The target is a stress-response A/B barrel domain-containing protein from Actinomycetes. The site lies mainly along one of its helices and the loop leading into it.

Target sequence: MITHMLVFRFRDDLPPGAAESVLAELETFPSRYPAMRNWRSGVNVSTRDTSMTHGFVVEFPTEQDLLDYLHSDSHERFVRERWRPVIERQAIVSLPTAGDAQPIERGHR

Starting design, an 88-residue minibinder: NEESEEEYLARFERVLAQAAQAFRQKLEEALNAGKTLKEAKADFRAALEAIGLAALSQRMFRIFMEGFARHFRREKRRRGMPLDEDER

Predicted structure:
């Protein structure tokens, strides 16, 4: 089991509603990517660190399931066409579950 | 099925584009007219209902409504316009 996490912030110069359109599109991901489990997303409500405004967390049964998602044509198209134009900053973490830990094999960034 | 998924995503794409356009339009109209947050939200809600977003996904509807309220408050602060209790 791999826990895949993103925290992110939108660019400040977007047309009103553009960020919300991308957030709404993200909510289709559990239906689009059948390997995804336990999808959670929301607004960062912390008052201690406001550098990131939103986040999502999702689980994949295996490292290969995560890699297949990351390298899928649909995901790569979404990142290029919808995500990168609107995201100012993000951090990505993928954590193995205790007892399931294996090195994550990486292709490219 | 890939064909069904493709039609589904295309429909969502169209509805989301319409919602983003309504967002910009209703935000600008409300600020220019000096509307309260309550009045501005009512106008935007009606626009989203006319597009069919609420019937399609309540989660997406809430994303747009919450974002609209945040943008309205932020723009009033940026323009130096006074906020009332409803606009917090």
């Amino acid at each position: 089991m791999i826990t895949h996490m993103l925290v992110f912030r939108f660019r400040d110069d977007l047309p009103p509603g553009a960020a919300e359109s991308v957030l709404a599109e993200l909510e289709t991901f559990p239906s689009r990517y059948p390997a995804m489990r336990n999808w959670r997303s929301g607004v960062n409500v912390s008052t201690r660190d406001t550098s990131m405004t939103h986040g999502f967390v999702v689980e994949f049964p295996t490292e290969q399931d995560l890699l297949d998602y990351l390298h899928s044509d649909s995901h790569e198209r979404f990142v290029r066409e919808r995500w990168r134009p609107v995201i100012e900053r993000q951090a990505i973490v993928s954590l193995p579950t205790a007892g399931d830990a294996q090195p994550i094999e990486r292709g490219h960034r | 099925n890939e064909e069904s998924e493709e039609e589904y995503l295309a429909r969502f794409e169209r509805v989301l584009a319409q919602a983003a356009q309504a967002f910009r339009q209703k935000l600008e109209e409300a600020l220019n007219a000096g509307k309260t947050l309550k009045e501005a939200k009512a106008d935007f809600r009606a626009a989203l209902e006319a597009i069919g977003l609420a019937a399609l996904s309540q989660r997406m509807f809430r994303i747009f409504m919450e974002g609209f309220a945040r943008h309205f408050r932020r723009e009033k602060r940026r323009r130096g316009m006074p906020l009332d209790e409803d606009e917090r």

The binder meets this site with its first and third helices. From helix 1, L9 rests against target R32, L16 covers target A24 and E25, and F23, R24 and L27 gather around target P16 in the loop. From helix 3, M60, I63 and F64 lie along the target helix, R59 forms a salt bridge with target E27, and H71 hydrogen-bonds to target E20. Every change below is made in the binder. All structures and binding outcomes are computed predictions, not measurements.

Variant 1. Does F23W + H71Y damage the interface with the target?

Prediction: Yes, binding likely suffers badly. In the starting design, binder F23 and H71 both touch target P16 and E20. The variant cannot be placed reliably on the target, so its contacts are unknown. The larger rings may crowd this shared patch, but neither can be blamed alone. The starting design stays.

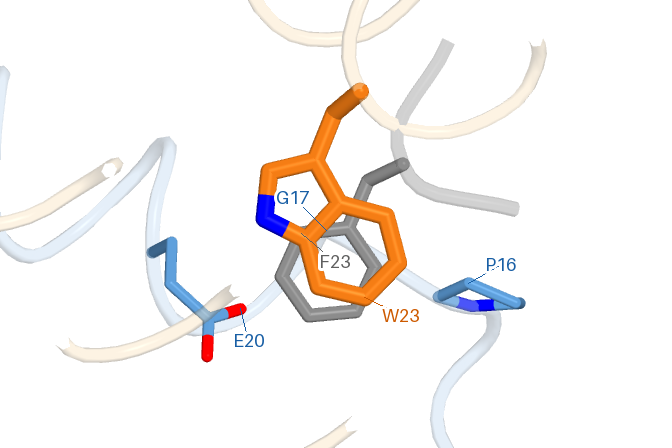
F23W beside target P16, G17 and E20, with the old side chain gray, the new one orange and target residues blue. Each close-up shows one of several predicted models, with close polar atoms joined by dashes; the text follows the consensus of the predictions, so the two can differ.

Variant 2. Does L16F + F64W + R70H sacrifice binding strength?

Prediction: Yes, much of the predicted strength is lost. Binder F16 adds target T28 to the leucine's contacts, and binder W64 adds target G17 and A24. Binder position 70 loses a faint contact with target E20. The added contacts do not explain the loss, though bulkier rings may fit poorly against the target helix. The changes are dropped.

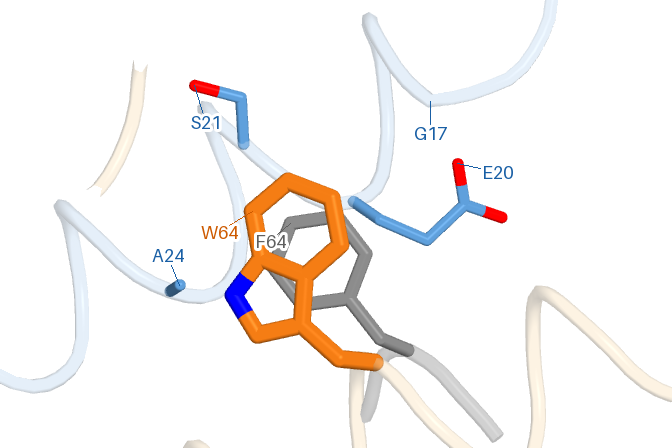
F64W with target G17, E20, S21 and A24.

Variant 3. Is complex formation favoured or disfavoured by I63R + R70V?

Prediction: Strongly disfavoured in the model. Binder I63 packs against target E20 and L23, whereas arginine pairs with target E27 and hydrogen-bonds to target S41. Binder V70 makes no lasting contact, and binder L16 loses target A24. The new polar contacts probably cannot replace the lost nonpolar packing. The starting design stays.

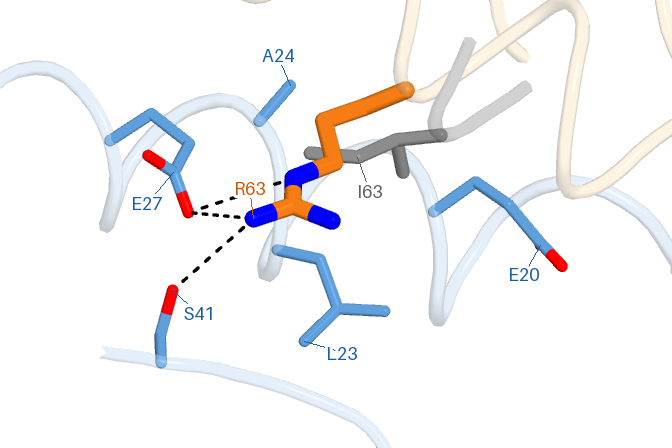
I63R among target E20, L23, A24, E27 and S41.

Variant 4. Would L9W + F23H harm the interface?

Prediction: Yes, binding likely suffers. Binder W9 keeps target R32 and adds target T28, while binder H23 touches target P16, G17 and E20 just as phenylalanine does. The contacts offer no clear cause, although histidine may be too polar for this patch. Neither change is kept.

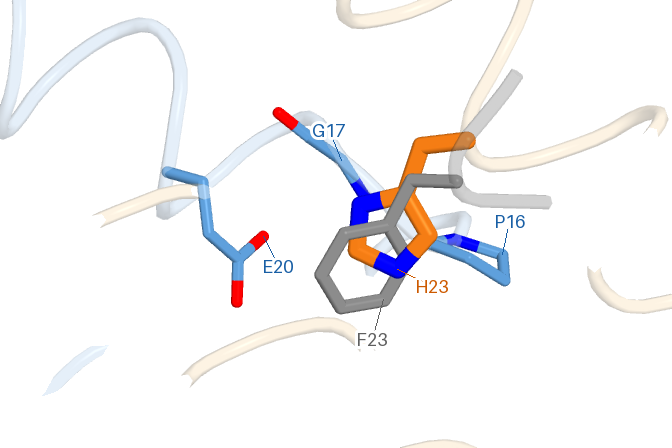
F23H against target P16, G17 and E20.

Variant 5. Does L16F + R24S + I63N cost binding strength?

Prediction: Yes, expected strength falls sharply. Binder L16, R24 and I63 originally span the site from target P16 to E25, and no dependable bound arrangement emerges after the changes. Polar asparagine is plausibly a poor neighbour for target L23, but its effect cannot be separated from the others. All three are discarded.

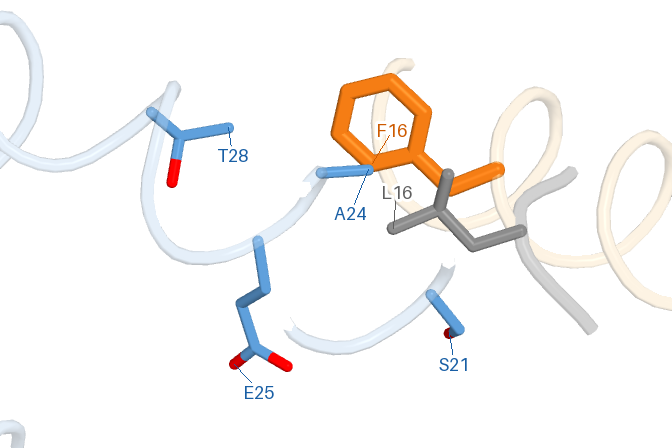
L16F with target S21, A24, E25 and T28.

Variant 6. Does R59P + F64Y favour or disfavour formation of the complex?

Prediction: Formation is expected to be strongly disfavoured. Binder R59 bridges to target E27, and binder F64 lies against target E20 and S21; the variant's placement is too uncertain to assign contacts. Proline removes the charge and may distort helix 3, while tyrosine adds a hydroxyl that could be hard to bury. The starting design remains the best design so far.

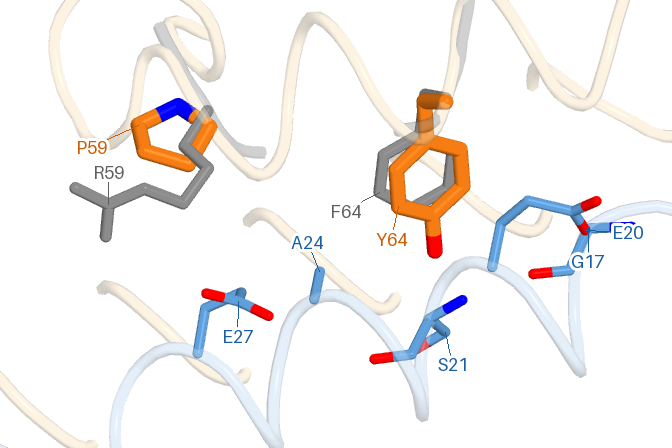
F64Y and R59P laid onto the earlier design's pose, with target G17, E20, S21, A24 and E27.

Variant 7. Is the interface damaged by E5Y + F23L?

Prediction: No, binding likely benefits. Binder E5 only grazes target R32, whereas tyrosine packs against target R32 and S74. Binder L23 retains the contacts with target P16, G17 and E20, and binder A20 now meets target G17. An aromatic ring lying against arginine could explain the gain, though neither change is tested alone. Both are carried forward.

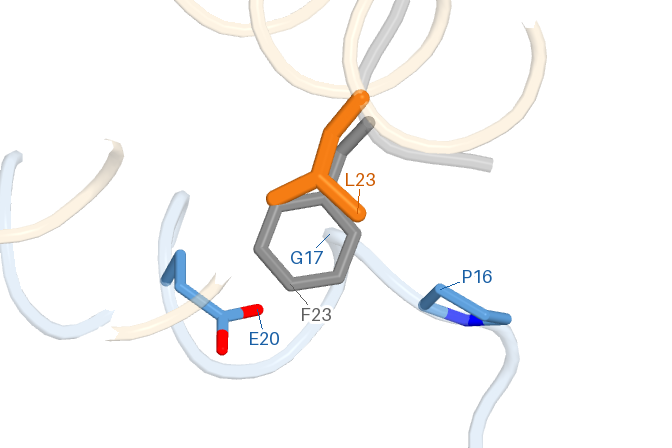
F23L next to target P16, G17 and E20.

Variant 8. Is binding strength sacrificed by E13R + L23F?

Prediction: No, predicted strength improves. Binder E13 holds a negative charge close to target E25. Arginine replaces that repulsion with salt bridges to target E25 and E81, although it sits near the positive target R82. Binder position 23 returns to phenylalanine with the same partners, and binder R70 loses a salt bridge to target E20. The charge reversal seems the likelier source of the gain. This becomes the best design so far.

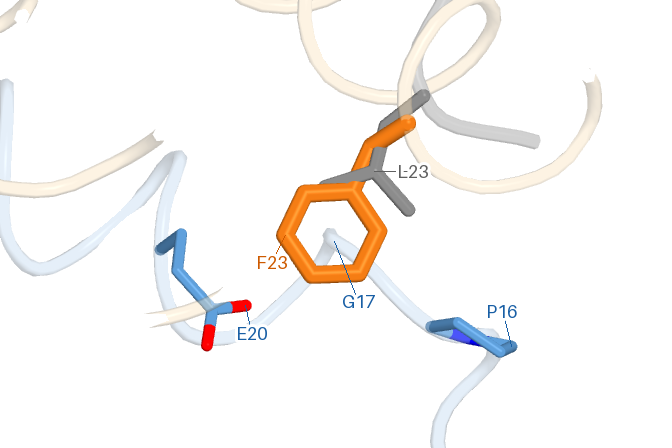
Binder change L23F with target P16, G17 and E20.

Variant 9. Is complex formation favoured or disfavoured by Y5W + F12V + F23M?

Prediction: Favoured in the model. Binder Y5 only brushes the target in the preceding design, while tryptophan settles against target R32. Binder V12 keeps target T28 but gives up target E25, and binder M23 keeps target P16 and E20.

Elsewhere, binder L9 reaches target E25, binder I63 reaches target A24, and binder R24 hydrogen-bonds to the backbone of target P16. Trimming two rings may let the helices sit more snugly, but no change can take sole credit. All three are carried forward.

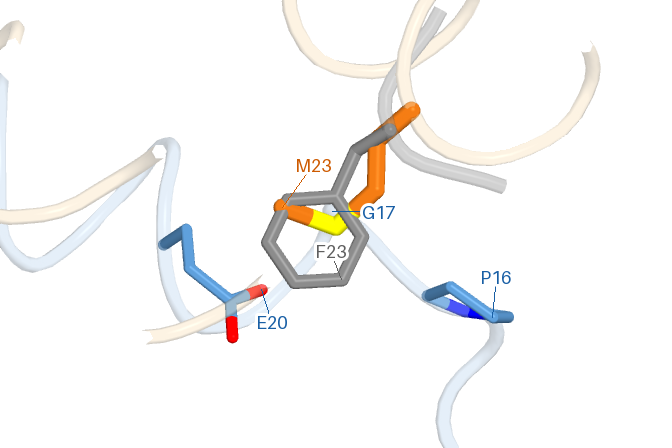
F23M beside target P16, G17 and E20.

Variant 10. Does R24S + G80R damage the interface?

Prediction: No, binding likely holds. Binder S24 loses arginine's packing against target P16 but still hydrogen-bonds to its backbone, which may be enough. Binder position 80, in a loop, has no stable contact before or after. With no gain, variant 9 remains the best design so far.

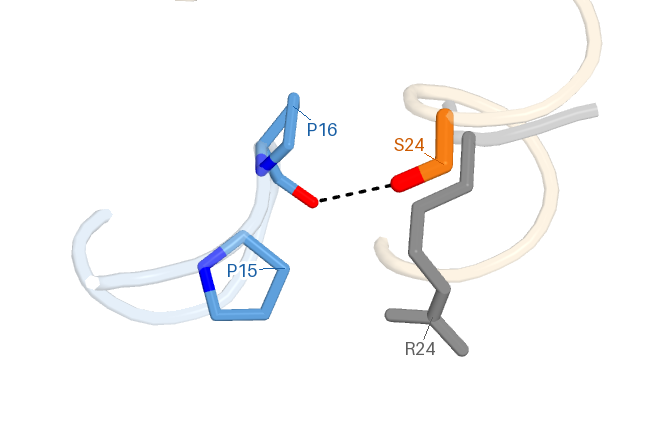
R24S near target P15 and P16.

Variant 11. Does W5E + D43E sacrifice binding strength?

Prediction: No, computed strength is about the same. Binder E5 trades tryptophan's packing against target R32 for a salt bridge, and binder L9 also comes to rest on that arginine. Binder position 43, in helix 2, stays out of the interface. The two ways of engaging target R32 appear comparable, and the changes are not kept.

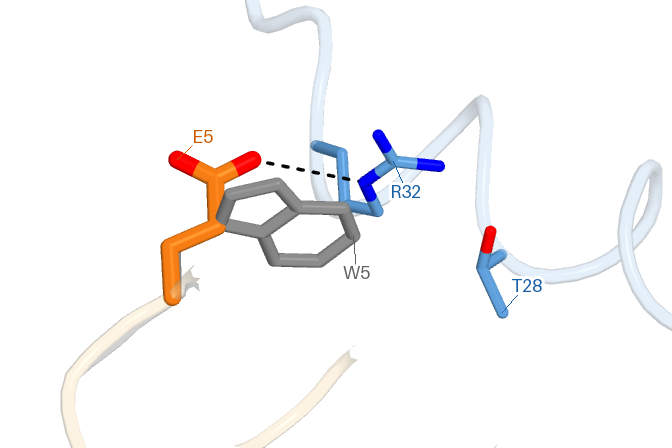
W5E with target T28 and R32.

Variant 12. Does L16K + I63T favour or disfavour the complex?

Prediction: It is expected to disfavour it strongly. Binder K16 gains a salt bridge to target E25 but loses leucine's packing against target S21 and E25 and approaches the positive target R82. Binder L9 and R13 both lose target E25, so the lysine may simply displace existing partners. Binder T63, smaller and more polar than isoleucine, no longer reaches target A24 or E27. Both changes are dropped.

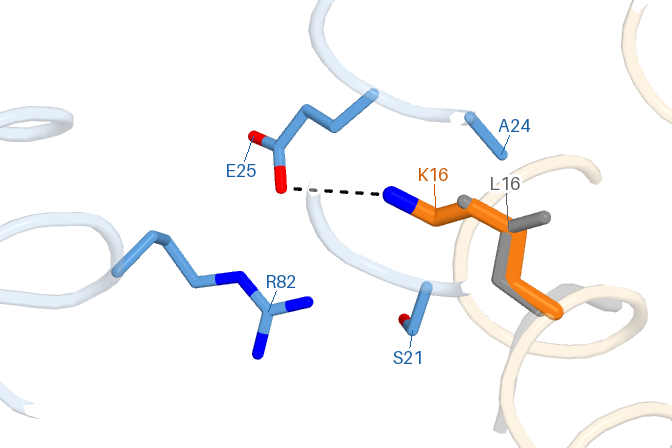
L16K among target S21, A24, E25 and R82.

Variant 13. Would L27G + I63V + F64L harm the interface?

Prediction: Yes, binding likely suffers. Each side chain shrinks: binder G27 loses target P16, binder V63 loses target E20, and binder L64 loses target S21. Binder M23 also leaves target P16, and the hydrogen bond from binder H71 to target E20 disappears. A new contact between binder E66 and target V43 apparently cannot offset the thinner packing. Variant 9 stays.

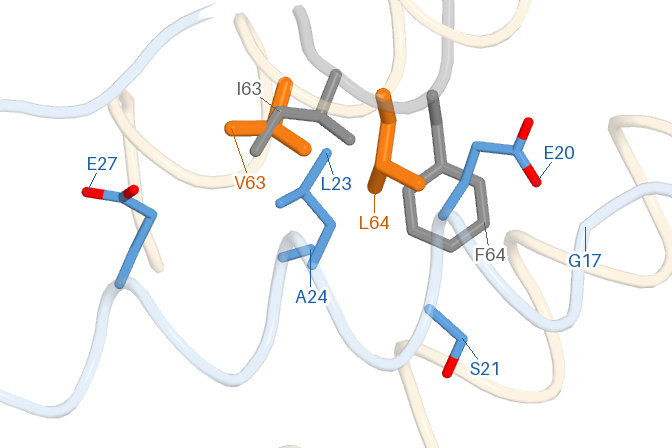
I63V and F64L facing target G17, E20, S21, L23, A24 and E27.

Variant 14. Does W5E + Q25R cost binding strength?

Prediction: No, modelled strength is preserved. A salt bridge from binder E5 again replaces the ring's contact with target R32, while binder Y8 gains target T28 and binder L9 gains target R32. Binder position 25 has no persistent partner either way. The exchange again looks even, and neither change is carried forward.

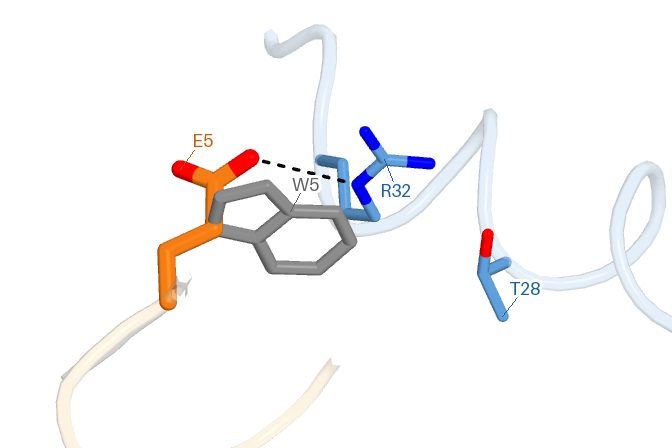
W5E alongside target T28 and R32.

Variant 15. Is complex formation favoured or disfavoured by L16Q + H71Y?

Prediction: Disfavoured in the model. Binder Q16 hydrogen-bonds to the backbone of target S21 but gives up target E25. Binder Y71 still touches target P16, without histidine's hydrogen bond to target E20. Binder R13, I63 and F64 lose some packing, although binder W5 and Y8 gain target T28. A looser centre, the missing hydrogen bond or both may be responsible. The changes are discarded.

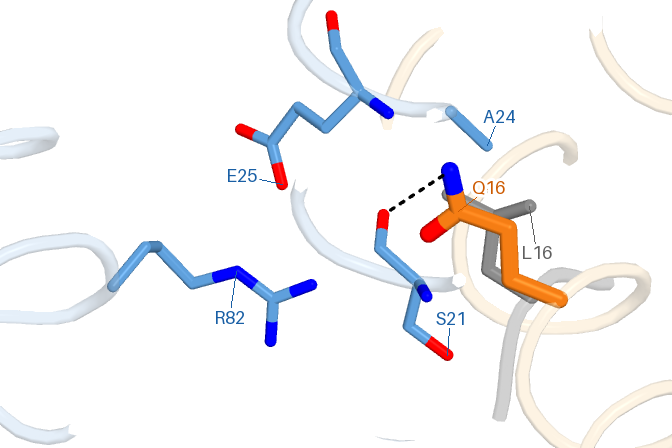
L16Q with target S21, A24, E25 and R82.

Variant 16. Is the interface damaged by W5E + M23Y?

Prediction: No, binding likely holds. Binder E5 swaps packing for a salt bridge with target R32. Binder Y23 keeps methionine's partners, adds target G17 and hydrogen-bonds to target E20. Meanwhile binder H71 loses its own bond to that glutamate, and binder I63 loses target A24. Gains and losses seem to cancel, so variant 9 stays.

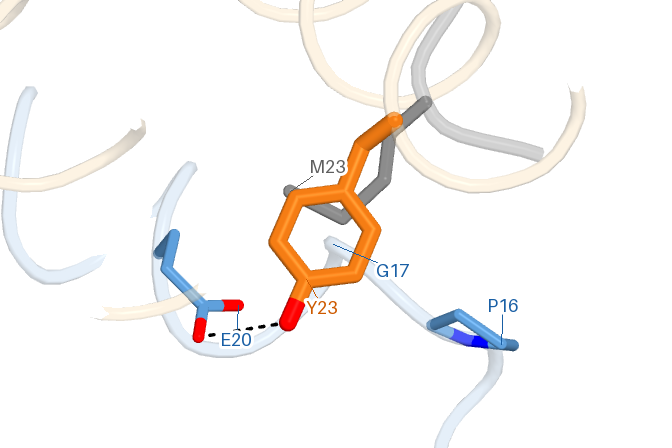
M23Y against target P16, G17 and E20.

Variant 17. Does A20I + I63L + H71E sacrifice binding strength?

Prediction: Yes, predicted strength falls. Binder I20 adds target S21, but binder L63 loses target E20 and E27. Binder E71 keeps target P16 without the hydrogen bond to target E20, whose negative charge it shares. Binder M23 also shifts from target E20 to G17, and binder F64 leaves target A24. Poorer coverage of target E20 is a plausible cause, though no change is isolated. None is kept.

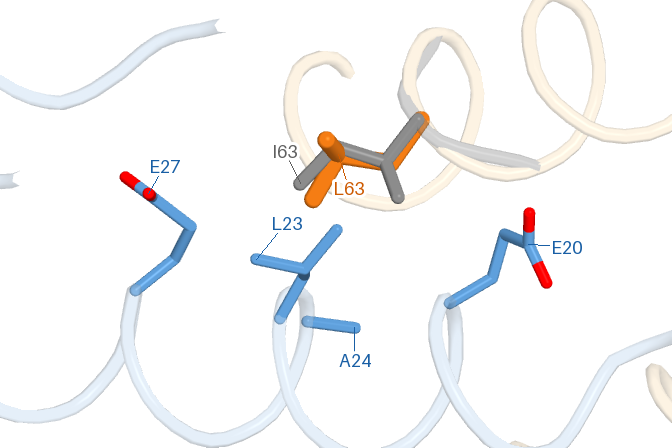
I63L beside target E20, L23, A24 and E27.

The best design overall is variant 9, which differs from the start by E5W + F12V + E13R + F23M. It ranks far above the starting design in predicted binding, and its interface is modelled with confidence.

Final sequence: NEESWEEYLARVRRVLAQAAQAMRQKLEEALNAGKTLKEAKADFRAALEAIGLAALSQRMFRIFMEGFARHFRREKRRRGMPLDEDER

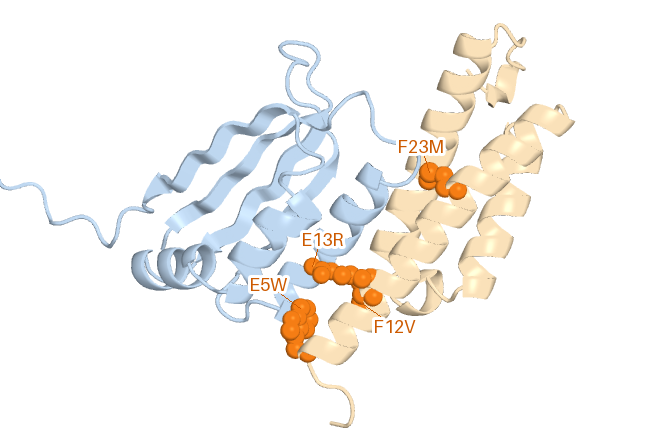
The whole final complex, with the target pale blue, the binder pale orange and side chains that differ from the start as orange spheres.

The predictions favour a nonpolar centre laid along the target helix from E20 to E27, supplied by binder L16, M60, I63 and F64. Every variant that alters binder position 16, 63 or 64 fares worse, though always with other changes present. Leucine, isoleucine and phenylalanine, respectively, are therefore the best-supported choices.

Around that centre, the favoured designs give the target's glutamates partners: binder R13 for target E25, binder R59 for target E27, and a hydrogen bond from binder H71 to target E20. They cover target P16 with binder L27 and a hydrophobic side chain, such as methionine, at binder position 23. The edges appear more forgiving. Tryptophan or glutamate at binder position 5 can engage target R32, and arginine or serine at binder position 24 can reach the loop's backbone.

The predictions argue against putting polar or charged groups in the centre, enlarging its side chains, shrinking several packing residues together, or placing proline in helix 3. They favour keeping the central fit intact and matching charges around it.